Shaping a nanobody against sporulation protein YabP

The nanobody covers a surface built mostly from strands on YabP, a sporulation protein from Oscillospiraceae. Hydrophobic side chains lie there among polar and charged ones, and a few loop residues complete the site.

The target sequence, which may be one domain of the protein: MSEALMHDIVIENRKRLSATGIQNVDSYEDDCIVAQSECGEIVIKGHELKISRLSVETGDMTVDGNIDSVSYNAPKVSGSFFSRVFK

The starting nanobody: QVQLVESGGGLVQAGGSLRLSCAASGFSSRLLLMAWYRQAPGKQRELVAAILLADNTKYADFVKGRFTISRGNAKNTVYLQMNSLSVEDTAVYYCATPLRVFRPDPYYYWGQGTQVTVSS

All structures here are computer models, and the effects on binding are predicted from them rather than measured. Residues are numbered sequentially along each chain, not by an antibody scheme.

At the start, the binder's CDR1 loop sets S29, R30 and L32 against the target stretch from V25 to D30. In CDR2, L53 rests on target I51 and R53. In CDR3, V101 meets target V56, and F102 lies on a patch running from target I22 to V56 across the surface. Framework residue K75 forms a salt bridge with target E29. Each candidate makes one substitution in the running best, initially this starting design, and is compared with it.

What happens when R30A shortens the arginine in CDR1? The candidate is expected to be a weaker binder. R30 packs against target Y28, shares a backbone hydrogen bond with it, forms a salt bridge with target D30 and hydrogen-bonds to the backbone of target L49. The alanine variant cannot be placed reliably, plausibly because a methyl group has neither the reach nor the charge for those side-chain interactions. The starting design stays.

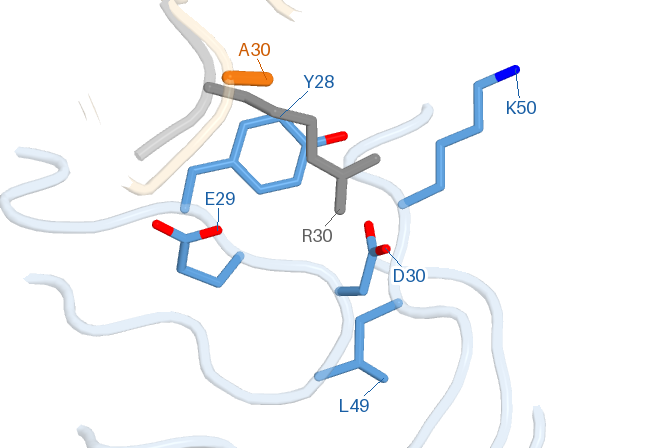
R30A laid onto the earlier pose near target Y28, D30 and L49, with the old side chain gray, the new one orange and target residues blue. Here and below, any dashes link polar atoms that lie close in one sampled model; the text goes by what most predictions agree on, which may be fewer bonds.

How does R100S in CDR3 fare? It is predicted to be beneficial. The arginine only grazes target N24, whereas serine makes a hydrogen bond to it. A short side chain with a hydroxyl probably suits this nearby polar partner better than a long, flexible one. R100S is carried forward into the running best.

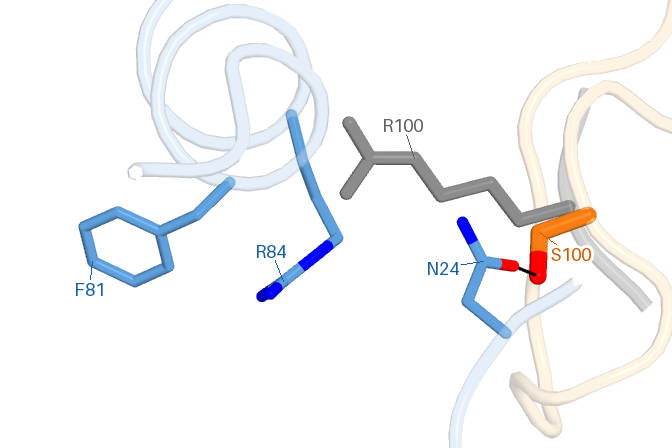
R100S with target N24, F81 and R84.

What does serine do further along CDR3, in F102S? A much weaker binder is expected. F102 lies against target I22, Q23, N24, V25, L54 and V56, and without it no dependable pose emerges. The ring likely shields the hydrophobic parts of this patch from water, which a small polar group cannot do. F102 is kept.

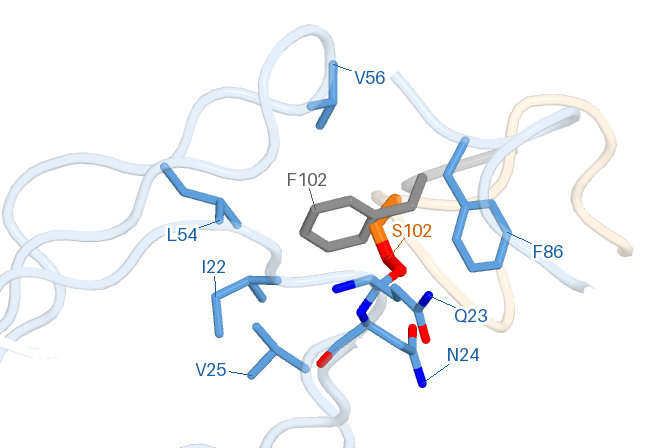
F102S with target residues including I22, V25, L54 and V56.

How does the neighbouring position respond to an aromatic ring, in V101Y? The substitution is predicted to be strongly deleterious. V101 makes a compact hydrophobic contact with target V56. The tyrosine variant has no convincing placement, so crowding by the larger ring is only a possible explanation.

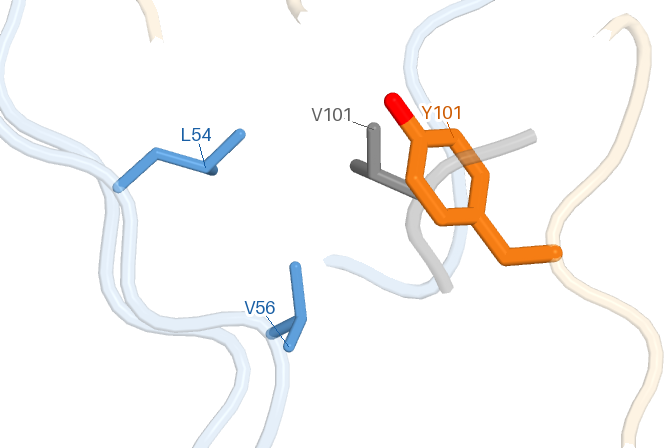
V101Y laid onto the earlier pose, beside target L54 and V56.

And a smaller side chain there, with V101A? This candidate is also expected to be a far weaker binder, and its position on the target is uncertain. Alanine may be too short to reach target V56 as valine does. Excess bulk cannot explain both results, which suggests that the position needs a close match in size.

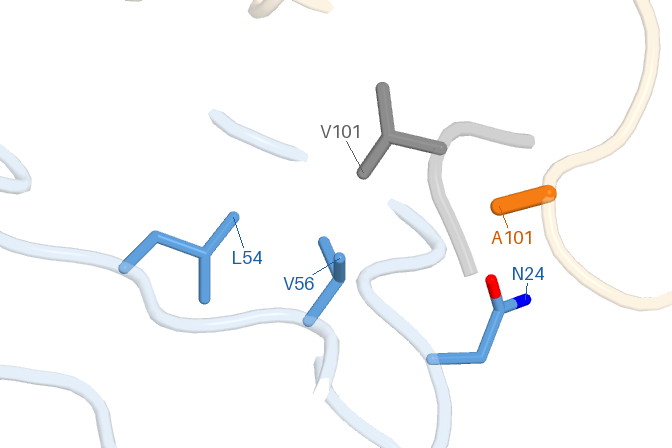
V101A laid onto the earlier pose, near target N24, L54 and V56.

What follows from reversing a CDR1 charge with R30E? The predicted effect is strongly deleterious. In the running best, R30 pairs with target D30 and hydrogen-bonds to the backbones of target Y28, E29 and L49. The variant yields no trustworthy pose, but glutamate would presumably bring a negative charge toward target D30, and its side chain cannot replace arginine as a hydrogen-bond donor.

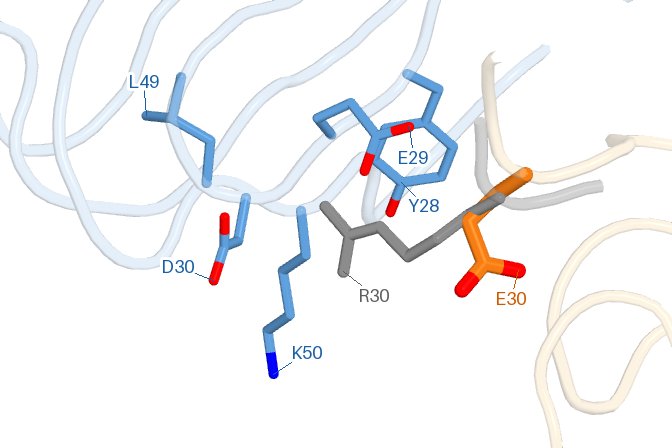
R30E with target Y28, E29, D30 and L49.

What does proline bring to CDR3 in V101P? It is expected to make a much weaker binder. Valine's contact with target V56 has no clear successor, since the variant cannot be positioned with confidence. Proline is similar in size but restricts the backbone and may reshape the loop. Like tyrosine and alanine, it also lacks valine's branching close to the backbone. V101 remains.

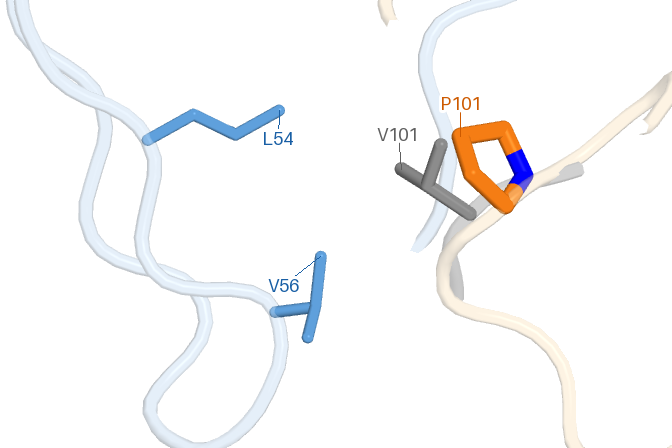
V101P laid onto the earlier pose, next to target L54 and V56.

How does threonine compare with phenylalanine in F102T? The exchange is predicted to be highly deleterious. The broad contact around target I22, V25, L54 and V56 gives way to an unresolved binding arrangement. Threonine offers a methyl group more than serine, yet both are small and polar, so the ring's wide nonpolar surface seems to be what matters.

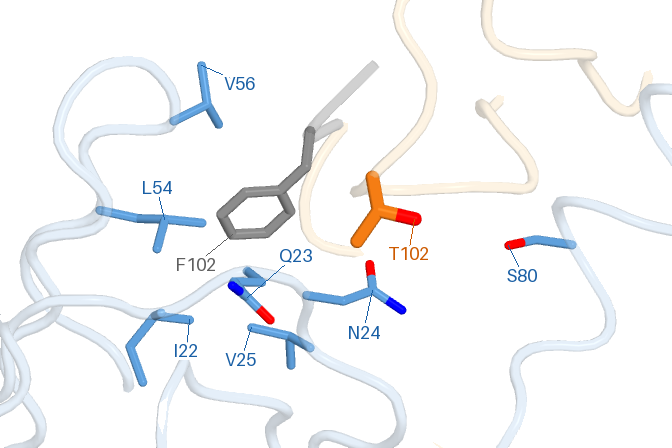
F102T laid onto the earlier pose, with target residues including I22, V25, L54 and V56.

What is the effect of L53Y in CDR2? The candidate is expected to be a far weaker binder. L53 nestles against target I51, R53 and L54, where an aliphatic side chain can meet both hydrophobic residues and the carbon stem of an arginine. No reliable pose is found with tyrosine, whose longer, rigid side chain may fit this spot poorly.

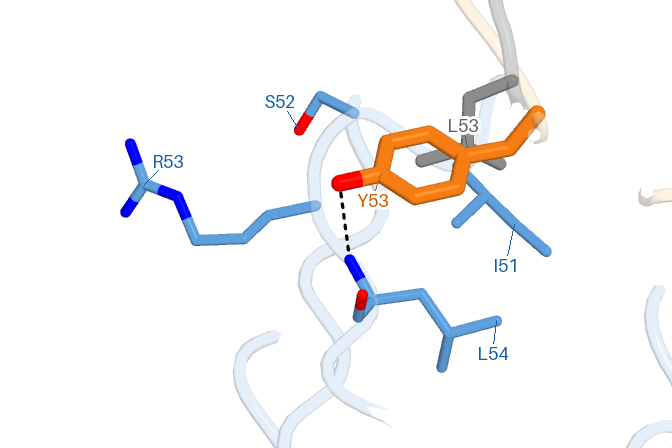
L53Y with target I51, S52, R53 and L54.

What if R30S puts a small polar residue in CDR1? This is predicted to be strongly deleterious, and the model settles on no clear complex. Serine can donate a hydrogen bond, but it is uncharged and probably too short to link target D30 and the backbone of target L49 as arginine does. Polarity alone appears insufficient.

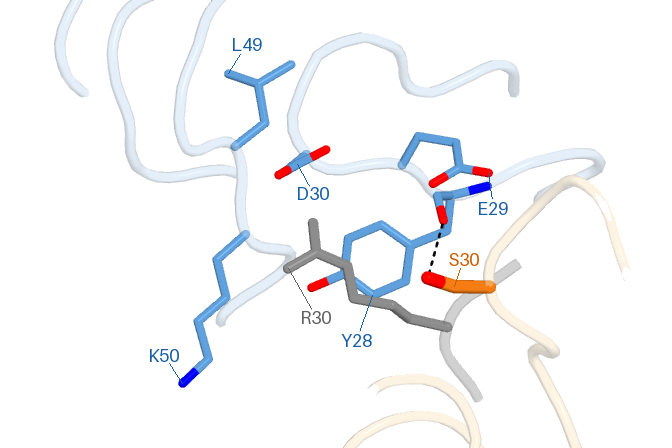
R30S with target Y28, E29, D30 and L49.

What comes of removing a CDR2 side chain altogether, in L53G? A weaker binder is expected. Leucine's packing against target I51, R53 and L54 dwindles to glancing contact with target Y28 and I51. Its neighbours gain contacts, however: binder L52 meets target L54, while binder A54 touches target K50 and forms a backbone hydrogen bond with target I51. These gains may explain why glycine costs less than tyrosine. The running best retains L53.

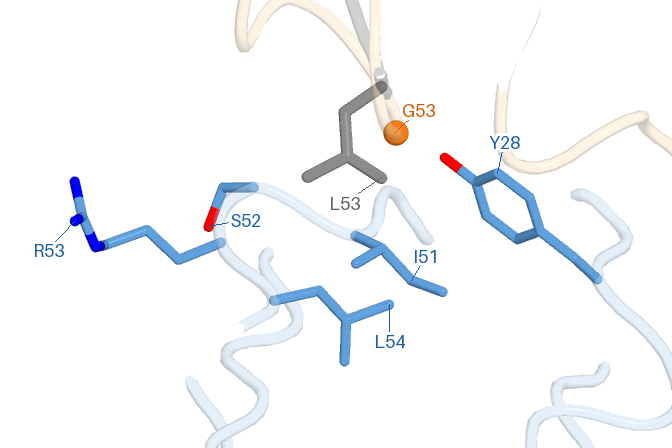
L53G with target Y28 and I51 through L54.

How does another arginine in CDR1 fare, with S29R? It is predicted to be highly deleterious. S29 sits against target S27, Y28 and E29, with a backbone hydrogen bond to E29. Although arginine could in principle pair with that glutamate, the variant has no well-defined pose. The space may simply suit a small residue, and S29 stays.

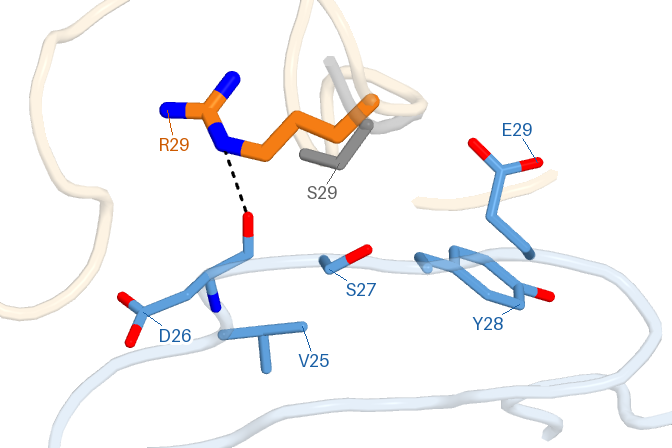
S29R with the target stretch from V25 to E29.

What does R30A do now that the binder carries S100? The candidate is expected to be a much weaker binder than the running best. As before, it cannot be placed with any assurance. The serine's hydrogen bond in CDR3 apparently does not make up for losing arginine's links to target D30 and L49.

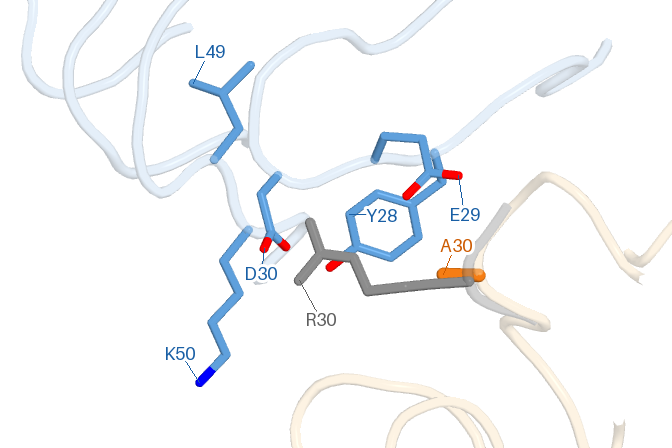
R30A laid onto the earlier pose, beside target Y28, E29, D30 and L49.

What happens when L99E introduces a negative charge into CDR3? The substitution is predicted to be beneficial. Neither leucine nor glutamate touches the target consistently, so the contacts do not explain the gain. An effect on the loop's shape or its exposure to water is possible. L99E joins R100S in the running best.

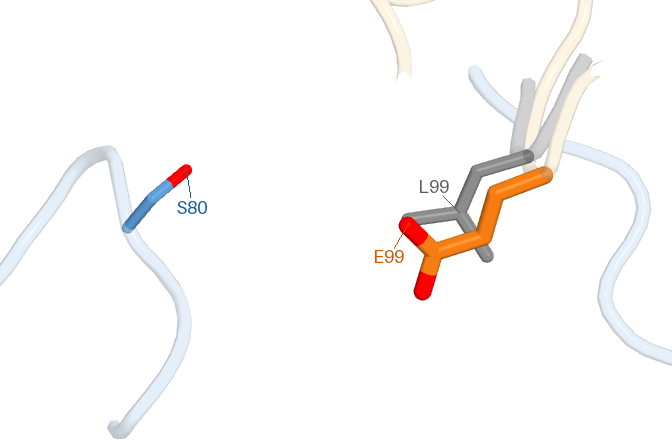
L99E with target S80.

How does P106S, later in CDR3, affect the design? The candidate is expected to be a stronger binder. This position has no lasting contact with the target before or after, leaving the cause unclear. Replacing proline frees the backbone and might help the loop present V101 and F102. P106S is carried forward.

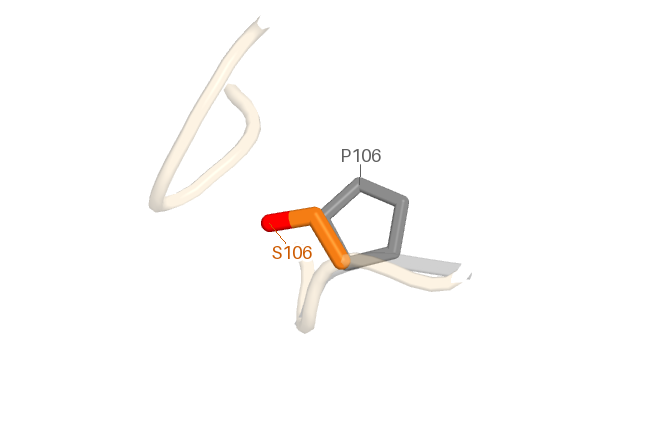
P106S, with no target residue close enough to be drawn.

What does R30E do alongside E99, S100 and S106? It is predicted to be strongly deleterious. This time the variant can be placed, and glutamate keeps both the packing and the backbone hydrogen bond with target Y28. It loses the salt bridge and packing with target D30, along with the hydrogen bond to the backbone of target L49. Those arginine-specific interactions therefore seem to supply much of the position's value, and R30 is retained.

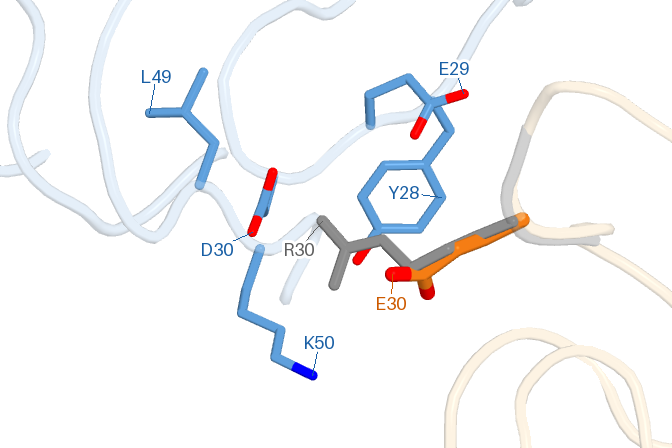
R30E with target Y28, E29, D30, L49 and K50.

The best design overall is L99E+R100S+P106S. It is expected to be a much stronger binder than the starting nanobody, and its interface is modelled with moderate confidence.

Its sequence: QVQLVESGGGLVQAGGSLRLSCAASGFSSRLLLMAWYRQAPGKQRELVAAILLADNTKYADFVKGRFTISRGNAKNTVYLQMNSLSVEDTAVYYCATPESVFRPDSYYYWGQGTQVTVSS

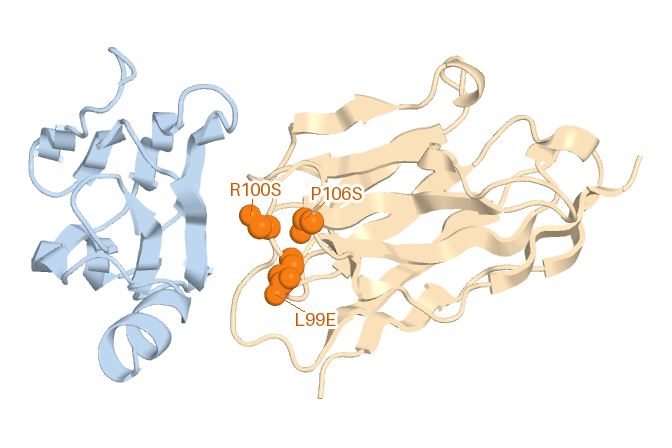
The final complex, with the target pale blue, the binder pale orange and the side chains from L99E+R100S+P106S as orange spheres.

For this face of YabP, the predictions favor a charged anchor combined with closely fitted hydrophobic contacts. Binder position 30 calls for arginine, reaching target D30 and the backbone of target L49. Phenylalanine at 102 covers the patch around target I22, V25, L54 and V56, valine at 101 meets target V56, and leucine at 53 lies against target I51, R53 and L54. Serine is preferred to arginine at both 29 and 100, and at 100 it hydrogen-bonds to target N24. Binder E99 and S106 are favored without steady target contact, while binder L32 and K75 make contacts whose importance is untested.

The predictions argue against shortening binder R30 or reversing its charge, replacing F102 with a small polar residue, changing the size or shape of V101, putting tyrosine or glycine at 53, and placing a bulky arginine at 29.